Q: A tryptophan sits on one of the helices that form this site, on a VRR-NUC domain-containing protein from Mammaliicoccus. The binder is an antibody Fv.

Target: MAGPEKKVELAIIKWLESYNGKDGPPYHTVVYKIHGGSQFQKSGIPDILCSYFGHFVAIEVKRPDGKGELSTNQIINLIKINMSGGIGIVAKSLDEVKQRLSEHGIYKPNPETYASRSTQRITEEHINGFRDI

Starting binder: VH: EVQLQESGPSLVKPSQTLSLTCSVTGDSVTSDDWSWIRKFPGNKLEYMGYIKSNGYIYYHPSLKSRISITRDTSKNQYYLQLNSVTTEDTATYYCARGDLDYWGQGTSVTVSS VL: DIVLTQSPATLSVTPGDSVSLSCRASQSVEFFLHWYQQKSHESPRLLIKYADDRESGIPSRFSGSGSGTDFTLSINSVETEDFGMYFCQQDDDPPYTFGGGTKLEIK

Folding the sequences together gives this model.
Amino acid sequence: MAGPEKKVELAIIKWLESYNGKDGPPYHTVVYKIHGGSQFQKSGIPDILCSYFGHFVAIEVKRPDGKGELSTNQIINLIKINMSGGIGIVAKSLDEVKQRLSEHGIYKPNPETYASRSTQRITEEHINGFRDI
Amino acid sequence: EVQLQESGPSLVKPSQTLSLTCSVTGDSVTSDDWSWIRKFPGNKLEYMGYIKSNGYIYYHPSLKSRISITRDTSKNQYYLQLNSVTTEDTATYYCARGDLDYWGQGTSVTVSS
Amino acid sequence: DIVLTQSPATLSVTPGDSVSLSCRASQSVEFFLHWYQQKSHESPRLLIKYADDRESGIPSRFSGSGSGTDFTLSINSVETEDFGMYFCQQDDDPPYTFGGGTKLEIK
């Protein structure tokens, strides 16, 4: 049974993924849920890391009842994300995520720009080979 | 308080285009997702589609060839256009915020010659 | 498409009775199942979101339970204002769908 914070996390992830094609492309978002607990993992990493229409978005999820404080490391990480041009969000609901993203005025990426970023992209051959695996 | 109000014709002839407006107050059409739902005679509800906060649009596959959802951010409105209507499009049409927590009052549309 | 099957189609009760309304999904929708009430000549009203999370302003006699494919809306001690239609709705997988509804009526 999922707790209140877990339900908010799942709702945010589902909403972000609803920009994508069913069972395949197009992919407008890539969403990673960060699981804590490893002593080798960097402290204070936000709960959700996402590529959102080409923007780095990181979301720290808080309980809907507003309990819980951000740790010093969580605050530092969000500040670093914002200063580097990412979008760091603290939210207790999906509505807050929607509101915060709307404030940044993020436009849909032009599909042609994927081709123009070839120096750091996986080639078409690698993508097709990966899918065959 | 978020409020939605549908407006448009109550009678449309077959083969014409149904056009509806949803006026939103208490929230911005760019800060959330916005949906169109219709209720047929017999209490059957259909989720027609939505426009997301950043303008991304989803249409129900059965309507995709004749539906259009758009918005005007300066008026804080979003719109439904349904082309080539038939009597089977007779329904009450609702606009709603994307997670369906706020609904308009609904507007009854009859398609009849 | 995910089909939501609501049962019973009609439930006739006396005020004060406690009732349970069923919604069954054709495949798992996890917790992405929501309950709405619609009275005559009114718009739908959100009662329960995410299976069991009661919406603000909804009386505590309404509760939801379930996950995956089987969901229940419970009304403890039905009041006269509770009569009307009840719909479940899923937003796990597009196209998003509604159940056929349960009519709660006075006996």

How do they meet?

A: Numbering runs sequentially along each chain. That tryptophan, target W15, hydrogen-bonds to heavy-chain D33. The heavy chain also reaches target S18, Y19 and K98, while the light chain covers K7, L10, A11, K14 and K22. All structures and binding changes here are computed predictions, not laboratory measurements.

Q: Is the target predicted to be bound less tightly after heavy-chain D99E?

A: No, more tightly, and this candidate becomes the working design. The CDR-H3 aspartate sits near target D95, a like charge. Glutamate still does, but also forms a salt bridge with target K98, probably thanks to its longer reach. Heavy-chain N54 gains backbone hydrogen bonds to target G105 and Y107 too.

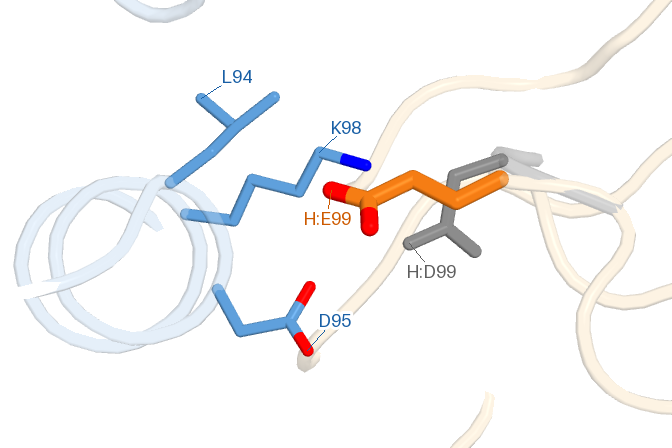
Heavy-chain D99E, with the old side chain gray, the new one orange, and target L94, D95 and K98 blue. In every panel, a dashed line is a polar contact in that particular model; the text counts only contacts that most of the models share.

Q: What is your verdict on heavy-chain Y56V with light-chain D93T: help, hindrance or neither?

A: A predicted hindrance. In CDR-H2, the tyrosine lies against target Y19, H28 and Y107 and hydrogen-bonds to the Y19 backbone; the smaller valine meets only target N20. In CDR-L3, threonine gives up the salt bridge to target K22. The pose shifts, and either substitution could be responsible.

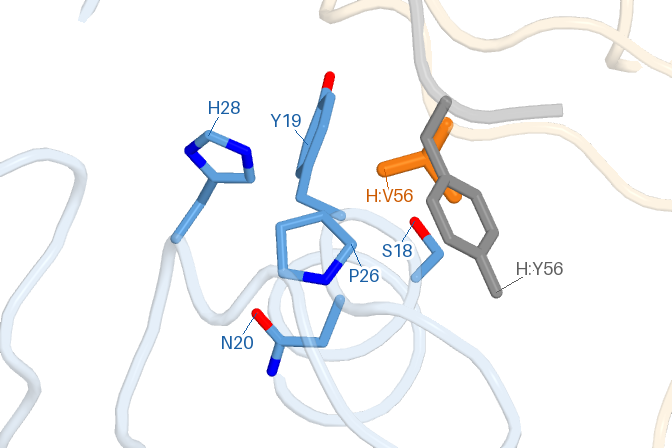
Heavy-chain Y56V near target Y19, N20 and H28, with the old binder laid onto the new pose.

Q: Does heavy-chain N54D damage the interface?

A: Yes, predicted binding suffers. This CDR-H2 asparagine hydrogen-bonds to target Y52 and the backbone of G105 and Y107. Aspartate loses those bonds, resting against target Y19 and K108. Its side chain cannot donate a hydrogen bond as an amide does, which may explain the loss.

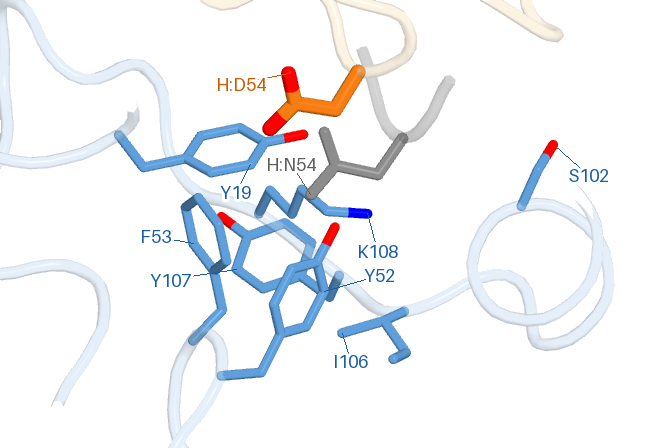
Heavy-chain N54D among target Y19, Y52, Y107 and K108.

Q: What would you expect from light-chain F32M with light-chain P95L?

A: Expect weaker binding. Methionine in CDR-L1 covers the same target L10, A11 and K14 as phenylalanine, while leucine in CDR-L3 loses proline's faint contact with target K22. Heavy-chain N54 also loses its bonds to the target backbone. The blame cannot be divided from this pair alone.

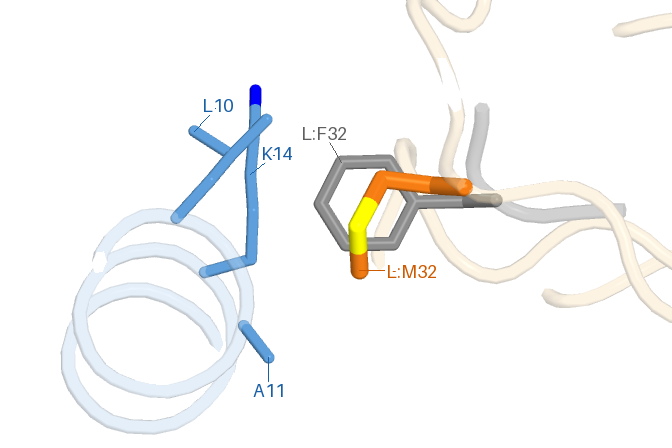
Light-chain F32M beside target L10, A11 and K14.

Q: How do heavy-chain T30I and Y50R alter the interaction?

A: The modelled interaction is diminished. Position 30 in CDR-H1 only grazes target S102 with either side chain, and arginine in CDR-H2 drops tyrosine's marginal contact with target S18. The clearer losses lie elsewhere, including the salt bridge from heavy-chain D33 to target K98, so the effect may be indirect.

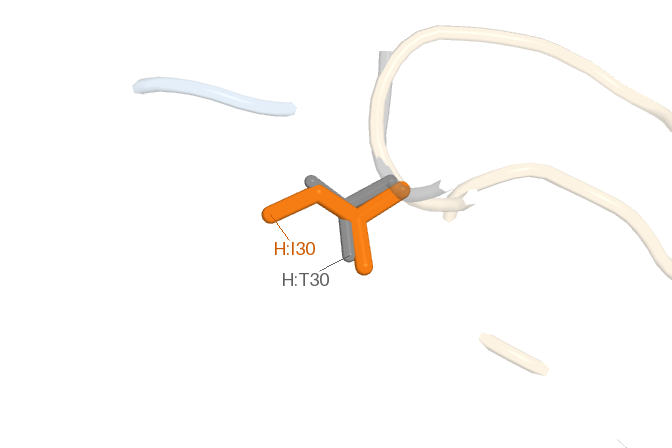
Heavy-chain T30I, with no target residue close enough to draw.

Q: Is the target bound less tightly after heavy-chain S31Y with light-chain D52Y?

A: Yes, much less tightly, by prediction. The CDR-H1 serine skims target K98, Q99 and S102, and the CDR-L2 aspartate pairs with target K7. With both tyrosines, no reliable pose emerges. Added bulk or the missing charge could be the cause.

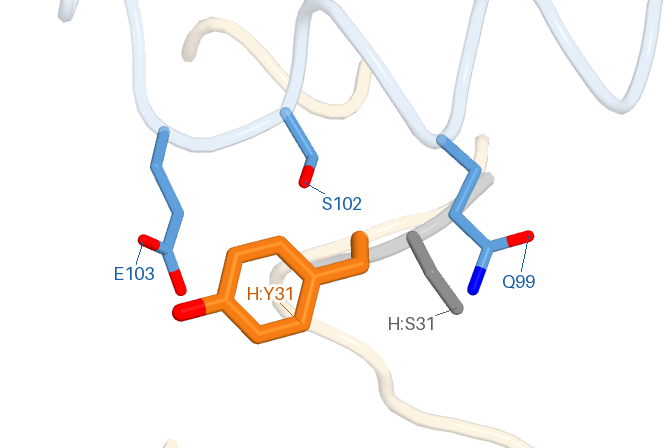
Heavy-chain S31Y laid onto the earlier pose, near target Q99, S102 and E103.

Q: Is light-chain F32M by itself a help, a hindrance or neither?

A: A large predicted hindrance, so the working design keeps phenylalanine. Methionine again meets target L10, A11 and K14, and heavy-chain N54 again loses its backbone bonds. The local contacts do not explain the drop, though a flat, rigid ring may seat the helix better than a flexible chain.

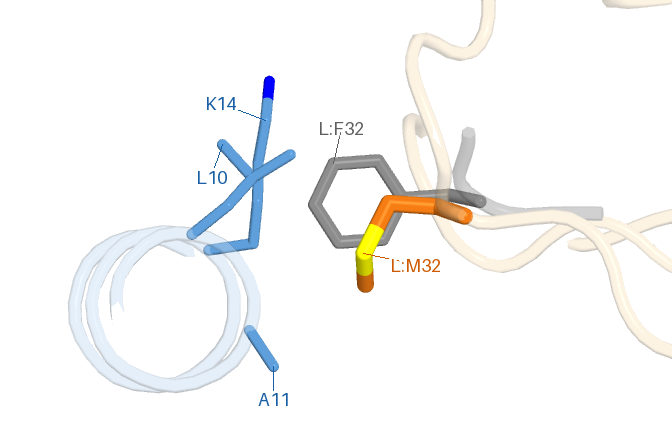
Light-chain F32M alone, against target L10, A11 and K14.

Q: Do heavy-chain D33Q and K52Y harm the interface?

A: Yes, predicted binding suffers badly. In CDR-H1, the aspartate bonds to target W15 and pairs with K98; in CDR-H2, the lysine bonds to target S18 and lies against Y19. The candidate removes both charges from the middle of the site and has no trustworthy pose, leaving their separate importance unclear.

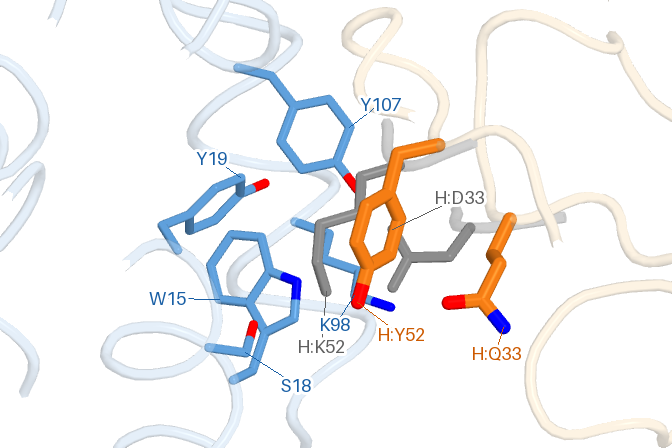
Heavy-chain D33Q and K52Y with target W15, S18, Y19 and K98.

Q: What should I expect from heavy-chain K52R with S53P?

A: Expect stronger binding, and both enter the working design. Arginine keeps lysine's contacts with target S18 and Y19, then adds packing against W15 and a hydrogen bond to its backbone, plausibly because its broad tip offers more donors. Proline settles against target S102, which serine only brushed, and may stiffen CDR-H2. The pair shares the credit, and gains even though heavy-chain E99 loses its salt bridge.

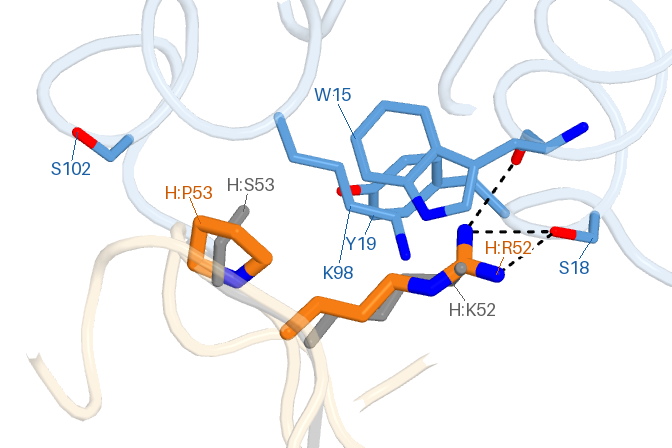
Heavy-chain K52R and S53P near target W15, S18, Y19 and S102.

Q: How does heavy-chain N54L change the interaction?

A: The predicted interaction is greatly diminished, with no dependable pose. Leucine's side chain cannot replace asparagine's hydrogen bonds to target Y52 and the G105 backbone. Since aspartate also fares worse, this spot seems to favor a neutral, polar amide.

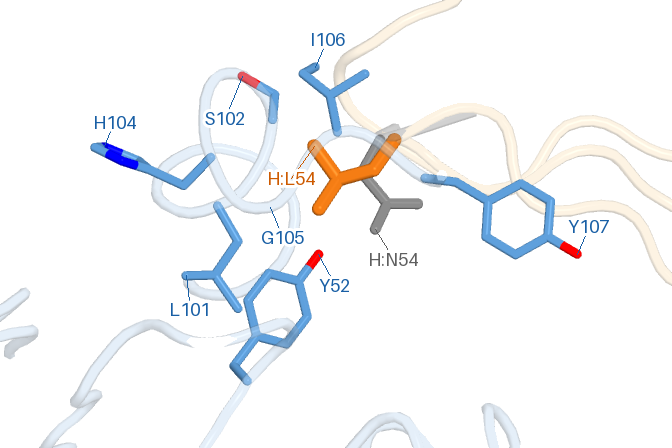
Heavy-chain N54L laid onto the earlier pose, beside target Y52, G105 and Y107.

Q: Does light-chain F31L loosen the hold on the target?

A: No, it is predicted to be about equally tight, and the working design stands. Phenylalanine in CDR-L1 rests on target K7 and L10, whereas leucine reaches only K7. Light-chain Y50 also loses its hydrogen bond to that lysine. The ring appears dispensable here, unlike its neighbor's.

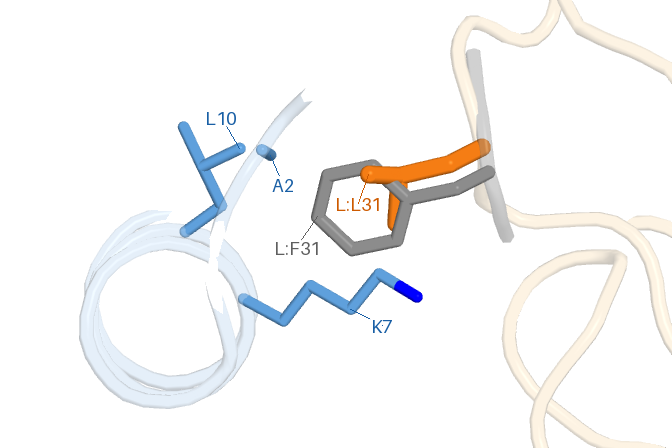
Light-chain F31L near target A2, K7 and L10.

Q: What is the verdict on heavy-chain T30V with light-chain Y96R?

A: A major hindrance in the prediction, which finds no convincing pose. The threonine just reaches target S102, and the CDR-L3 tyrosine just reaches target S18. Such slight contacts do not explain the result; these residues may instead support the binder's own loops.

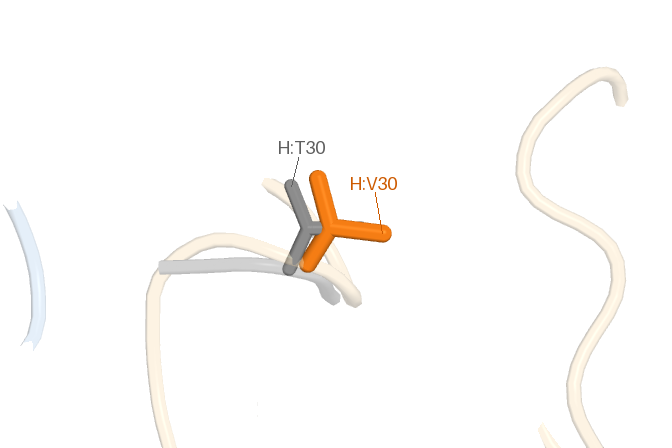
Heavy-chain T30V laid onto the earlier pose, with no target residue near enough to show.

Q: Is the interface damaged by heavy-chain R52T with light-chain D92E?

A: Yes, computed binding suffers severely, and the pose becomes uncertain. Threonine is probably too short to span target W15, S18 and Y19 as arginine does. In CDR-L3, glutamate keeps the charge that pairs with target K14 but changes its reach, so it may contribute too.

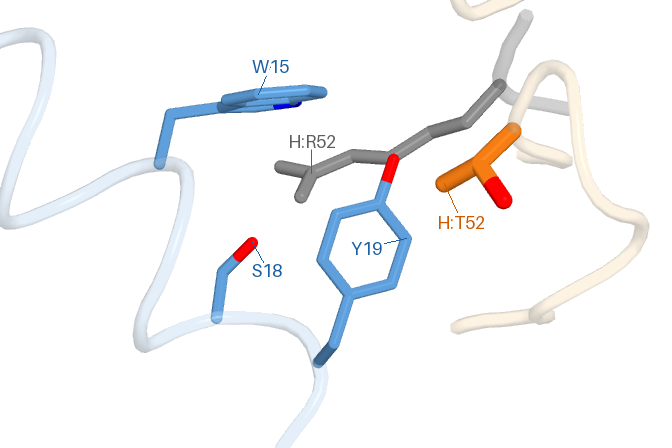
Heavy-chain R52T facing target W15, S18 and Y19.

Q: What do you expect from heavy-chain D32N with light-chain F31M?

A: Expect stronger binding, making this the working design. The CDR-H1 aspartate pairs with target K98 but sits near the like-charged D95; asparagine hydrogen-bonds to both. Heavy-chain R97 gains a salt bridge to target D95, and heavy-chain E99 regains its own to K98. Methionine preserves the packing on target K7 and L10. Reduced repulsion is a plausible reason, though asparagine is not assessed alone.

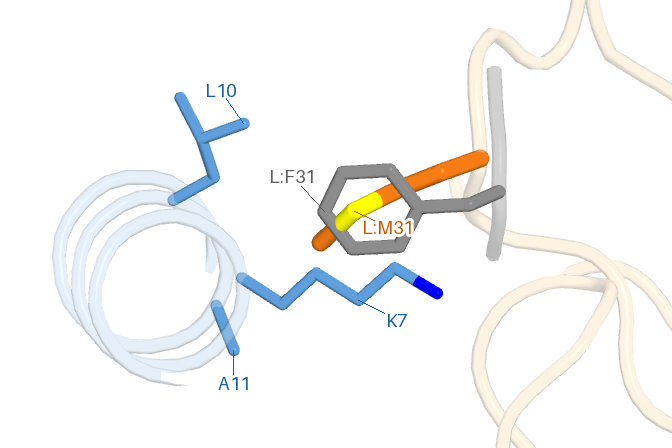
Light-chain F31M beside target K7, L10 and A11.

Q: How do heavy-chain P53D and light-chain P94L affect the interaction?

A: The modelled interaction is sharply diminished. Aspartate still sits against target S102, but leucine in CDR-L3 loses proline's backbone hydrogen bond to target K22, merely grazing that residue and S18. Light-chain Y50 loses its bond to target K7 as well. Removing the prolines may loosen both loops, though neither change is isolated.

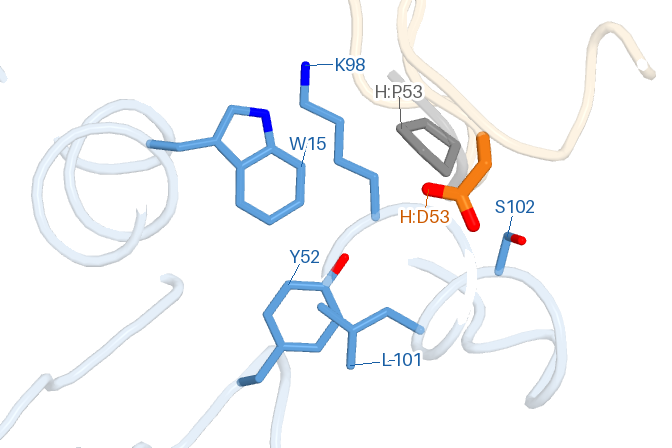
Heavy-chain P53D near target W15, K98 and S102.

Q: Which design comes out best overall?

A: The one carrying heavy-chain D32N, K52R, S53P and D99E with light-chain F31M. It is predicted to bind far better than the start, with a confidently modelled interface.

Its sequence: VH: EVQLQESGPSLVKPSQTLSLTCSVTGDSVTSNDWSWIRKFPGNKLEYMGYIRPNGYIYYHPSLKSRISITRDTSKNQYYLQLNSVTTEDTATYYCARGELDYWGQGTSVTVSS VL: DIVLTQSPATLSVTPGDSVSLSCRASQSVEMFLHWYQQKSHESPRLLIKYADDRESGIPSRFSGSGSGTDFTLSINSVETEDFGMYFCQQDDDPPYTFGGGTKLEIK

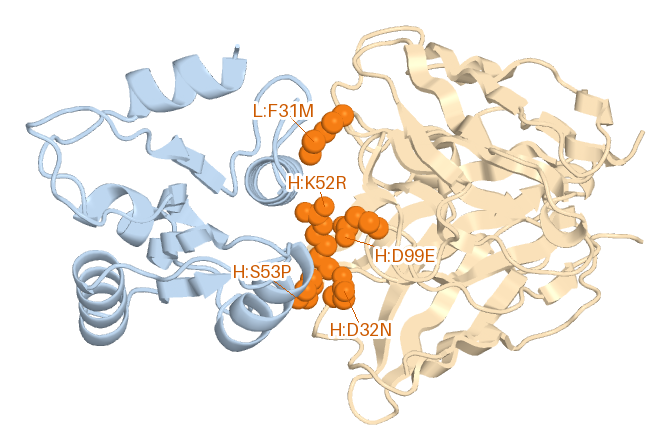
The whole final complex, with the target pale blue, the binder pale orange and the substituted side chains as orange spheres.

Q: What does this target want from a binder?

A: Around target W15, S18 and Y19, the predictions favor heavy-chain D33, a long, positive hydrogen-bond donor at heavy-chain 52 with proline beside it, and the ring of heavy-chain Y56. Target D95 and K98 suit mixed partners on the heavy chain: neutral N32, positive R97 and a long acid at 99. Target Y52 and G105 suit the amide of heavy-chain N54.

On the light chain, the predictions favor phenylalanine at 32, while 31 tolerates other hydrophobic side chains. Light-chain D52, D92 and D93 pair with target K7, K14 and K22, and light-chain P94 bonds to K22 through its backbone.

The clearest things to avoid are an acid or a hydrophobe at heavy-chain 54 and methionine at light-chain 32. Removing salt bridges or loop prolines, or putting arginine in place of heavy-chain Y50 or light-chain Y96, also looks unfavorable, though that evidence comes only from paired substitutions.